Nanobody substitutions against the RelE toxin

An isoleucine set among the charged residues of a helix is the most distinctive feature of this site, which also takes in strands and loops. The target is the addiction module toxin RelE from the Microgenomates group, possibly a single domain of it, and the binder is a nanobody. All structures and binding changes here are computed, and none is measured.

Target sequence: MFRISISPEAKSQLKSIKKRHQNAIKIVIDDLKENPYLGKPLGRELTGKYSYRVGIYRIIYKINKKDKTVQILTAGHRSSVYN

Starting nanobody: QVQLVESGGGLVQAGGSLRLSCAASGFTSSNRIVAWYRQAPGKEREWVAAISWRSGTTRYADSVKGRFTISRDNAKNTVYLQMNSLKPEDTAVYYCNVLELSSGGAPKDYWGQGTQVTVSA

The two are predicted to dock like this:
């Protein structure tokens, strides 16, 4: 089972989302503990990162295989997580 | 057409148990979160528990951890909330909620009509 590390930016973004969507996103993050490859690998300038869609929101993350850690980088609206 | 039907509510003494059911139909995607909420008179609707339909991953509100269990039966398209060690403060209308995750556009949010749970002292 992988550990989860959530960046300060991602924490702030999660708090601005409506509570019922926050709970759904938290379940998705827990799913990544069991299988971090559930997300879609990204390309171009985001190569090495993964995206998992939760409706209009996206979770962008990296996988550290050596540390067995999923690093949540951003978690918010699609337009804001790719900046 | 999406339909959510809750059942299993009733009157029970403190310390007792109830199992709520949420039968769901008309969904085209397995990528959805099914949740239970509750609302006591004069209070805001409160999240209780949720389950990922696809993976079975669960989360619980702190107030119900260790007492309530959410589960699913894929063959029956039904989610259950097993409520044990019930307390008078668990008295509320319990609502089933489905949040569809994988459809194009905005996530769709569906609610049942609710089922009353009353826990007497």
């Amino acid at each position: 089972m992988f550990r989860i590390s959530i960046s300060p930016e991602a924490k702030s973004q999660l708090k601005s989302i409506k509570k019922r969507h926050q709970n759904a996103i938290k379940i998705v993050i827990d799913d990544l503990k069991e299988n971090p490859y559930l997300g879609k690998p990204l390309g171009r300038e985001l190569t090495g990162k993964y995206s998992y869609r939760v409706g209009i929101y996206r979770i962008i993350y990296k996988i550290n295989k050596k540390d067995k850690t999923v690093q949540i980088l951003t978690a918010g609206h699609r337009s804001s997580v790719y900046n | 057409q999406v339909q959510l039907v809750e059942s299993g509510g009733g009157l029970v003494q403190a310390g007792g148990s109830l199992r709520l059911s949420c039968a769901a139909s008309g969904f085209t995607s397995s990528n959805r979160i099914v949740a239970w909420y509750r609302q006591a008179p004069g209070k805001e609707r409160e999240w209780v528990a949720a389950i990922s339909w696809r993976s079975g991953t669960t989360r619980y509100a702190d107030s119900v951890k260790g007492r309530f269990t959410i589960s699913r039966d894929n063959a029956k398209n039904t989610v259950y909330l097993q409520m044990n060690s019930l307390k008078p403060e668990d008295t509320a209308v319990y609502y089933c909620n489905v949040l569809e995750l994988s459809s194009g556009g905005a996530p769709k949010d569906y609610w049942g009509q609710g089922t009353q749970v009353t826990v007497s002292a």

Numbering is sequential along each chain and follows no antibody scheme. Each design is compared with its parent, the best design up to that point.

The first design makes R54Y in CDR2. The starting nanobody has no reliable placement on the target, so Arg54 has no assignable contacts. The predicted effect is positive, and this becomes the parent. Tyr54 lies against the target's Asp31 and Leu38 and hydrogen bonds to its Asn35. A ring with a hydroxyl plausibly suits this partly greasy, partly polar patch.

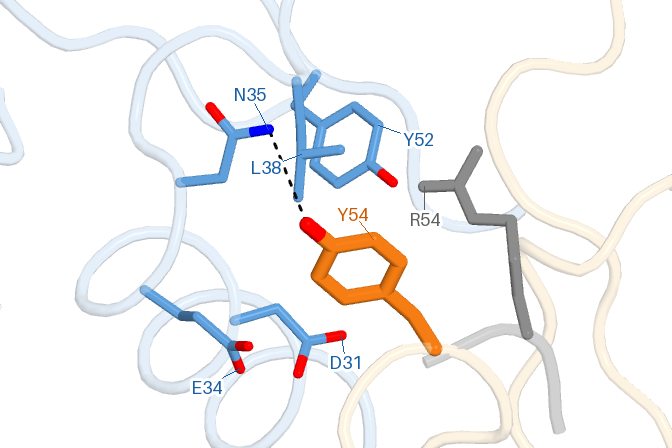
R54Y near target Asp31, Asn35 and Leu38, with the old side chain gray, the new one orange and target residues blue. Dashes in these pictures mark polar contacts in a single prediction; the discussion ignores those that don't recur across predictions.

T57L+R59K alters two CDR2 residues. Thr57 rests against the target's Asp30, while Arg59 forms a salt bridge with that aspartate and lies along Lys26 and Ile27. The calculation disfavors the pair, and the nanobody loses its defined placement. Leucine cannot hydrogen bond to a carboxylate and lysine offers fewer donors than arginine, but either could be responsible.

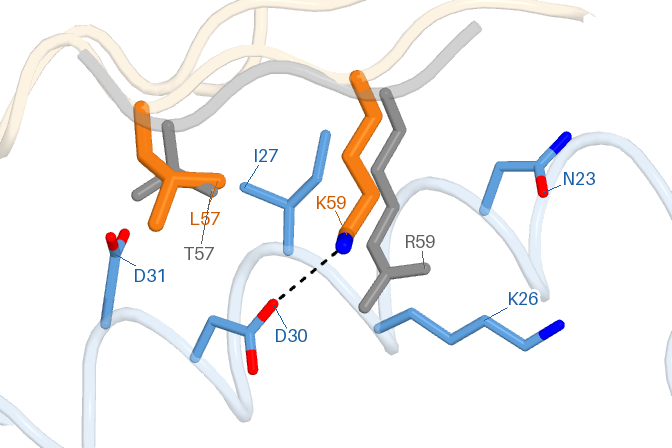
T57L+R59K beside target Lys26, Ile27 and Asp30.

In N31G+L101N, the CDR1 residue Asn31 only grazes the target's Tyr52, whereas Leu101 in CDR3 contacts target Val28, Tyr52 and Val54. This design is predicted to bind more weakly, and no dependable complex emerges. A polar amide on that hydrophobic patch is a likely cost, though glycine may also loosen CDR1.

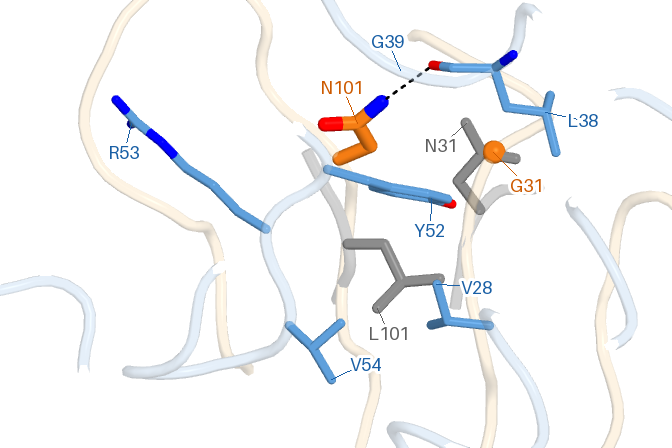
N31G+L101N with target Val28, Tyr52 and Val54.

T57S+L101V shrinks the threonine beside the target's Asp30 and the leucine on its hydrophobic patch. The calculation favors this design, and both substitutions are carried forward. Ser57 hydrogen bonds to Asp30, Val101 keeps target Val28 and Tyr52 but leaves Val54, and the binder's Ile33 now reaches Val28. Smaller side chains may allow closer seating, although the credit cannot be divided.

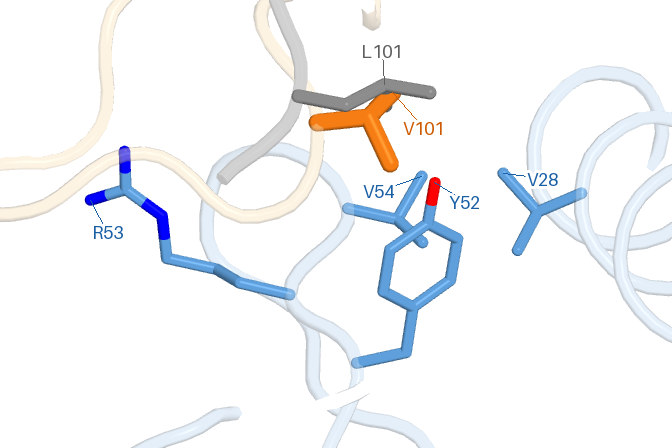
L101V with target Val28, Tyr52 and Val54.

L99R replaces a CDR3 leucine that sits against the target's Val54 and Gly55. The predicted effect is negative. Arg99 keeps both contacts and hydrogen bonds to target His21, but it also brings its positive charge near the target's Arg20. That repulsion probably outweighs the new bond.

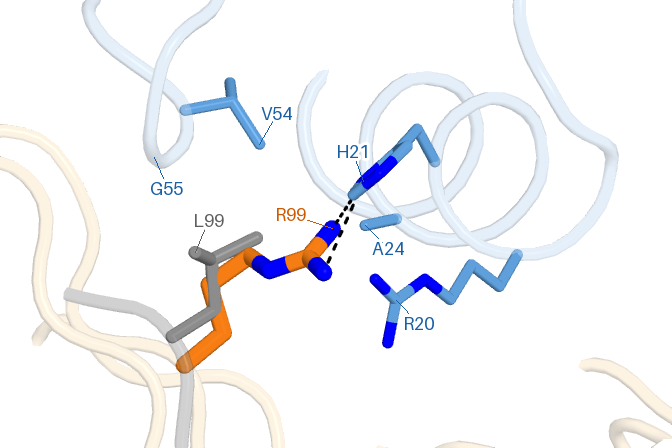
L99R among target Arg20, His21, Val54 and Gly55.

A106Q lengthens a CDR3 residue whose backbone hydrogen bonds to the target's Arg53. Predicted binding is essentially unchanged, and the parent stays. Gln106 lacks that bond and only brushes target Arg78, which suggests that little depends on this position.

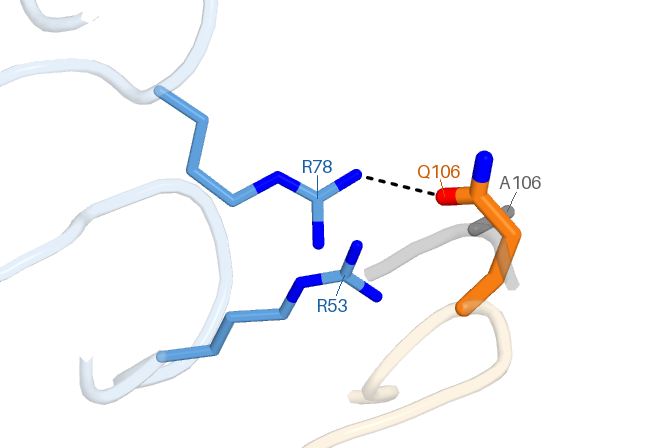
A106Q near target Arg53 and Arg78.

R59D reverses the charge of the arginine that pairs with the target's Asp30 and touches its Lys26 and Ile27. The design is predicted to bind more weakly. Asp59 forms a salt bridge with Lys26 instead and keeps Ile27, while the binder's Ser103 gains target Lys40. The new pairing apparently cannot replace the old one, perhaps because it leaves an acid near Asp30.

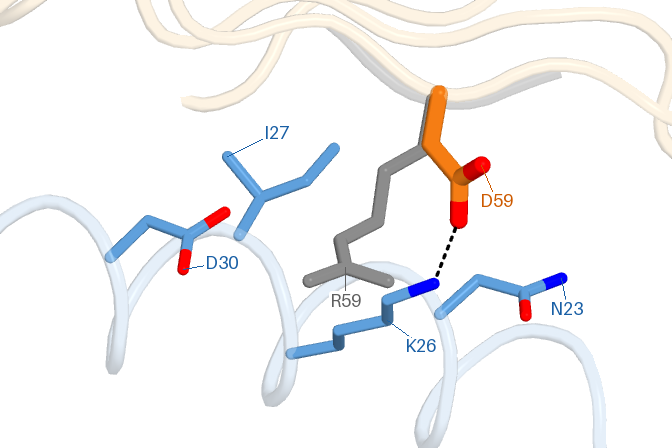
R59D with target Lys26, Ile27 and Asp30.

R59N+G105Y swaps the same arginine for a neutral amide and replaces a CDR3 glycine whose backbone bonds to the target's Arg53. The calculation disfavors the combination. Asn59 retains only target Ile27, and Tyr105 finds no lasting partner. The binder's Pro107 leaves target Ile56, though its Tyr54 and Ser103 gain Glu34 and Lys40. Losing the salt bridge, the backbone bond or both could explain the result.

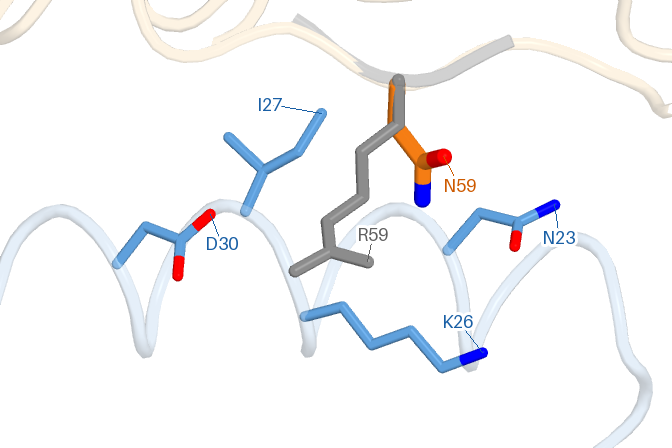
R59N with target Lys26, Ile27 and Asp30.

V101P places proline in CDR3, where valine touches the target's Val28 and Tyr52. The predicted effect is strongly positive, making this the new parent. Pro101 touches only Tyr52, and the binder's Gly105 and Pro107 lose their links to target Arg53 and Gly55. Gains appear elsewhere: framework Glu44 forms a salt bridge with target Lys18, framework Trp47 meets Arg20, and Ala50 in CDR2 meets Ile27. Proline may hold the loop in a shape that lets the rest of the nanobody settle in.

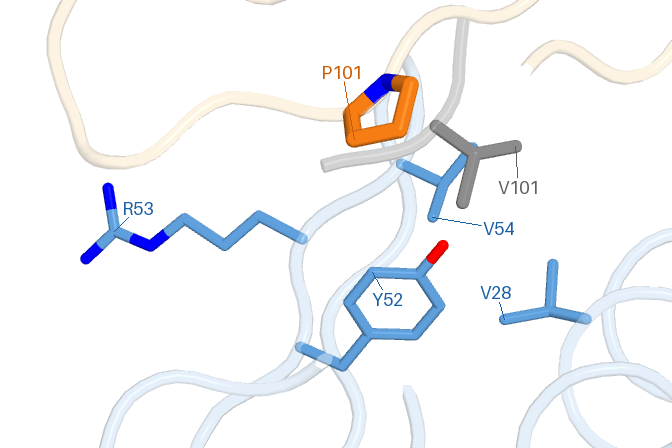
V101P with target Val28, Tyr52 and Val54.

S103P adds another proline to CDR3, at a serine in faint contact with the target's Lys40. This design is predicted to bind much more weakly. Pro103 lies against target Gly39, Lys40 and Tyr52, but the nanobody shifts. Despite other new contacts, Glu44 loses target Lys18, and the binder's Ala50 and Ser52 leave Ile27. Rigidity here seems to favor a different, poorer seating.

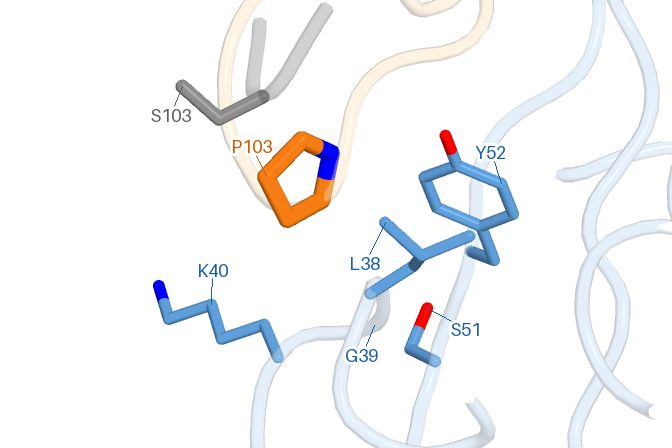
S103P with the parent overlaid, near target Gly39, Lys40 and Tyr52.

A50V+R59W enlarges two CDR2 residues that touch the target's Ile27, with Arg59 also contacting Lys26 and pairing with Asp30. The calculation strongly disfavors it and finds no trustworthy binding mode. Crowding around Ile27 and loss of the charge pair are both plausible causes.

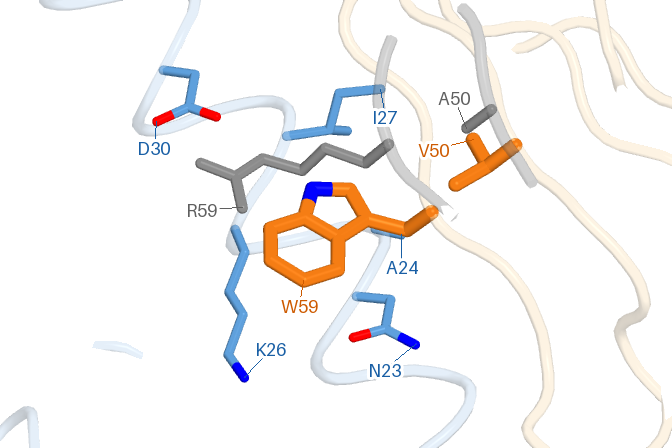
A50V+R59W around target Lys26, Ile27 and Asp30.

L99F puts an aromatic ring in place of the leucine, which in this parent touches target Val54, Gly55 and Tyr57. The predicted effect is strongly negative. Phe99 keeps only Val54. Farther away, the binder's Glu44, Ala50 and Tyr54 lose target Lys18, Ile27 and Glu34, respectively. The spot appears to need leucine's shape as well as its hydrophobicity.

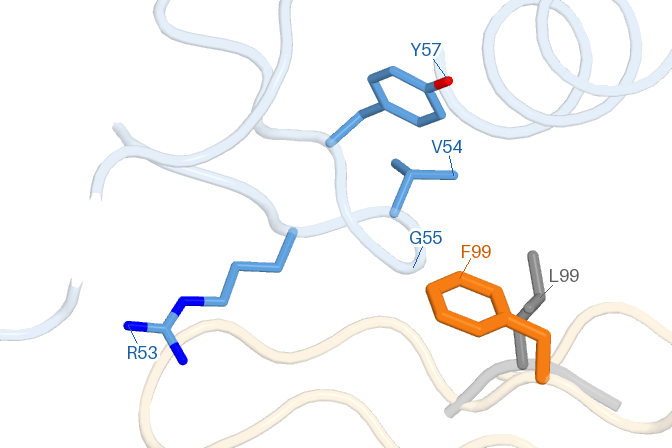
L99F against target Val54, Gly55 and Tyr57.

I33V+G104D trims the CDR1 isoleucine lying on the target's Ile27 and Val28, and adds an acid at a CDR3 glycine that skims its Arg53. Predicted binding is far weaker. The nanobody moves, Val33 trades Val28 for target Ala24, and Asp104 only grazes Arg53 and Arg78. The binder's Asp109 pairs with target Arg20, but the contacts of Glu44, Trp47 and Ala50 gained with Pro101 disappear. This design alone cannot assign the blame.

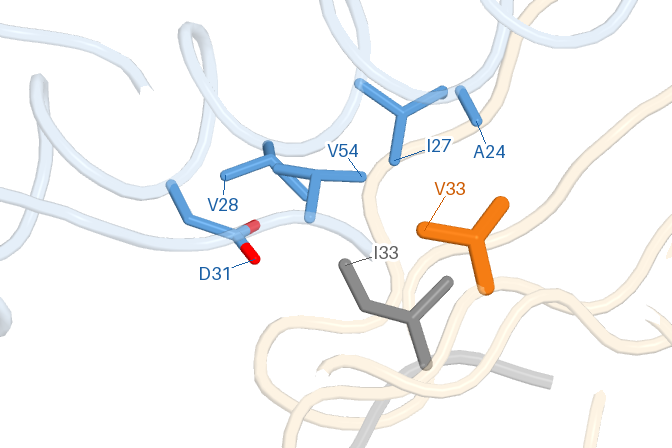
I33V with target Ala24, Ile27 and Val28.

L99Y offers a ring with a hydroxyl where leucine contacts the target's Val54, Gly55 and Tyr57. It is strongly disfavored by the calculation. Tyr99 touches target Ala24, Val54 and Gly55 and hydrogen bonds to the Val54 backbone, but the nanobody is displaced. Its Ile33, Glu44 and Ser52 lose target Val28, Lys18 and Ile27. As with phenylalanine, the ring probably fits only at the expense of other contacts.

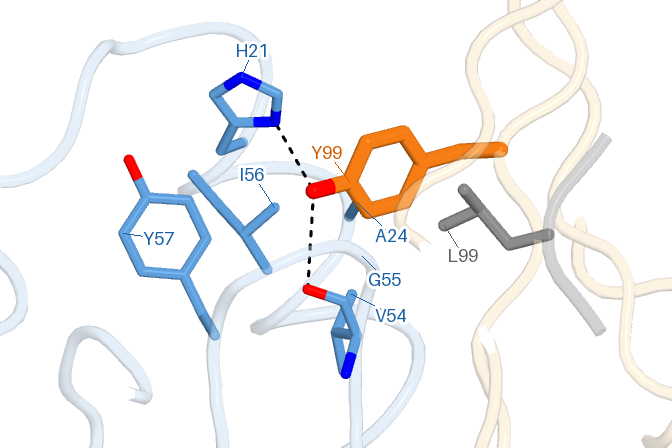
L99Y among target Ala24, Val54, Gly55 and Tyr57.

I33V on its own removes one carbon from the side chain touching the target's Ile27 and Val28. The design is predicted to bind much more weakly. Val33 keeps only Ile27, the binder's Ala50 and Ser52 leave that residue, and framework Tyr37 leaves target Arg20. Arg59 also ends up near the like-charged target Lys26. Isoleucine's reach seems to steady the binder on the helix, and its loss could suffice to explain the earlier pairing with G104D.

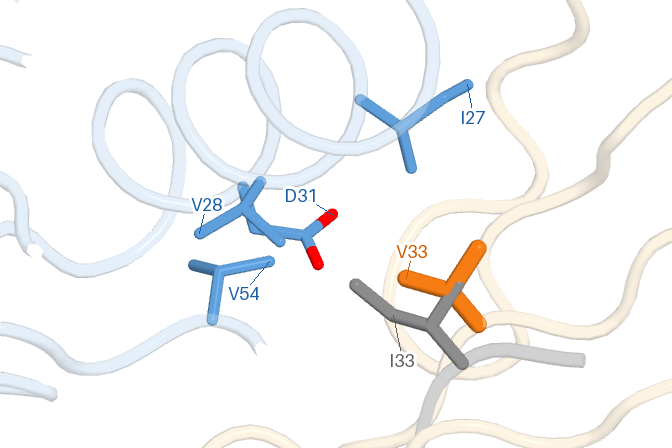
I33V beside target Ile27 and Val28.

D109E extends a CDR3 aspartate that rests against the target's Gly55 and Ile56. Its predicted effect is large and negative. Glu109 gives up those contacts for a salt bridge with target Arg20, to which Tyr37 now hydrogen bonds. Meanwhile the Glu44 salt bridge breaks, the binder's Ala50 and Ser52 leave Ile27, and Arg59 nears target Lys26. Reaching Arg20 may pull the interface out of register.

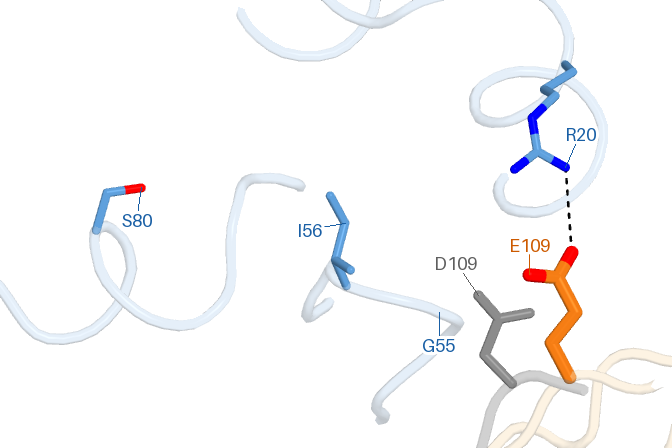
D109E with target Arg20, Gly55 and Ile56.

K108N removes a positive charge from a CDR3 residue at the margin of the target's Gly55. The calculation strongly disfavors it. Asn108 is just as peripheral, yet the nanobody shifts, Asp109 pairs with target Arg20, and the binder's Glu44, Trp47 and Ala50 lose Lys18, Arg20 and Ile27. The contacts at position 108 do not explain this.

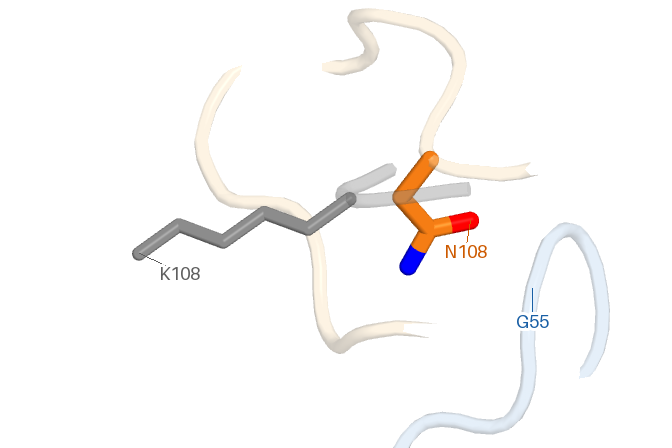
K108N near target Gly55.

L99I+P101T changes the leucine on target Val54, Gly55 and Tyr57 together with the proline on target Tyr52. This design is predicted to bind far more weakly. Ile99 keeps only Val54, while Thr101 touches Tyr52 and Val54 and hydrogen bonds to the tyrosine. Asp109 again pairs with target Arg20, as the binder's Glu44, Trp47 and Ser52 lose Lys18, Arg20 and Ile27. Altered branching at 99, a looser loop or both may be responsible.

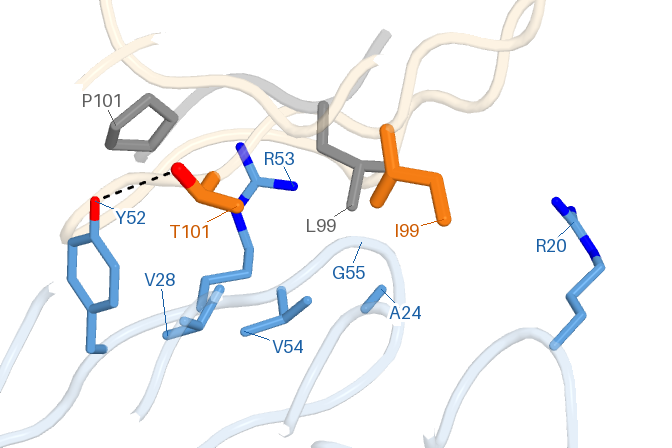
L99I+P101T with target Tyr52, Val54 and Gly55.

R59F+L99Y puts aromatic rings at the arginine paired with the target's Asp30 and at the leucine on its Val54, Gly55 and Tyr57. The predicted effect is strongly negative, and the nanobody has no reliable placement. L99Y is already costly alone, so the contribution of Phe59 is uncertain.

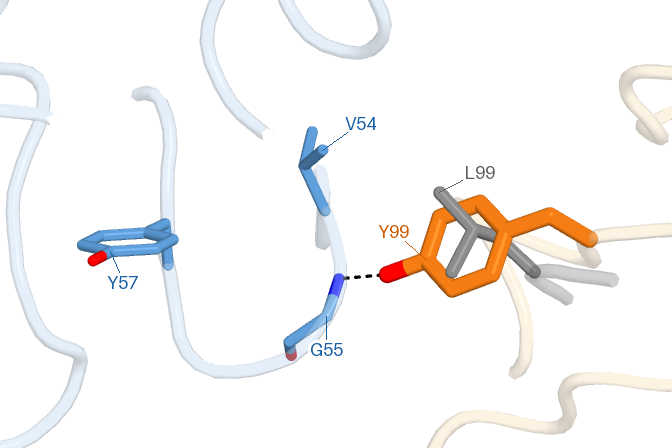
L99Y near target Val54, Gly55 and Tyr57.

The best design overall is the one produced by V101P, which differs from the start by R54Y+T57S+L101P. It is predicted to bind much more tightly than the starting nanobody, with a confidently modelled interface.

Final sequence: QVQLVESGGGLVQAGGSLRLSCAASGFTSSNRIVAWYRQAPGKEREWVAAISWYSGSTRYADSVKGRFTISRDNAKNTVYLQMNSLKPEDTAVYYCNVLEPSSGGAPKDYWGQGTQVTVSA

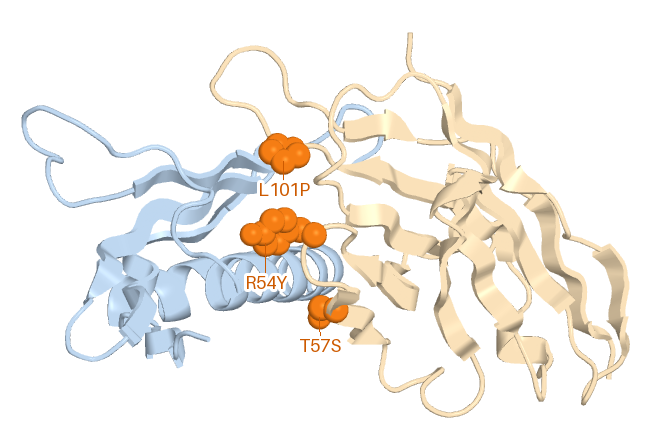
The final complex, with the target pale blue, the binder pale orange and side chains that differ from the start as orange spheres.

Against this target, the predictions favor a close fit around the helix residue Ile27, supplied by the binder's Ile33, Ala50, Ser52 and Arg59, with isoleucine at 33 long enough to reach Val28 too. The acidic part of the site takes hydrogen bond donors: the binder's Arg59 and Ser57 at Asp30, and its Ser52 and Ser55 at Asp31. Tyrosine at binder position 54 covers Leu38 and bonds to Asn35.

In CDR3, the predictions favor leucine at 99 against target Val54, Gly55 and Tyr57, proline at 101 against target Tyr52, and retention of Lys108 and the short Asp109. The backbones of Glu100 and Ser102 bond to target Gly55 and Arg53. The framework contributes as well, with Glu44 paired to target Lys18 and with Tyr37 and Trp47 against Arg20.

The calculations argue against rings or a positive charge at binder position 99, valine at 33, proline at 103 and replacement of Arg59, although only R59D tests that arginine alone. A new local bond is a poor guide to predicted affinity when it comes with loss of the Lys18 salt bridge and the packing around Ile27.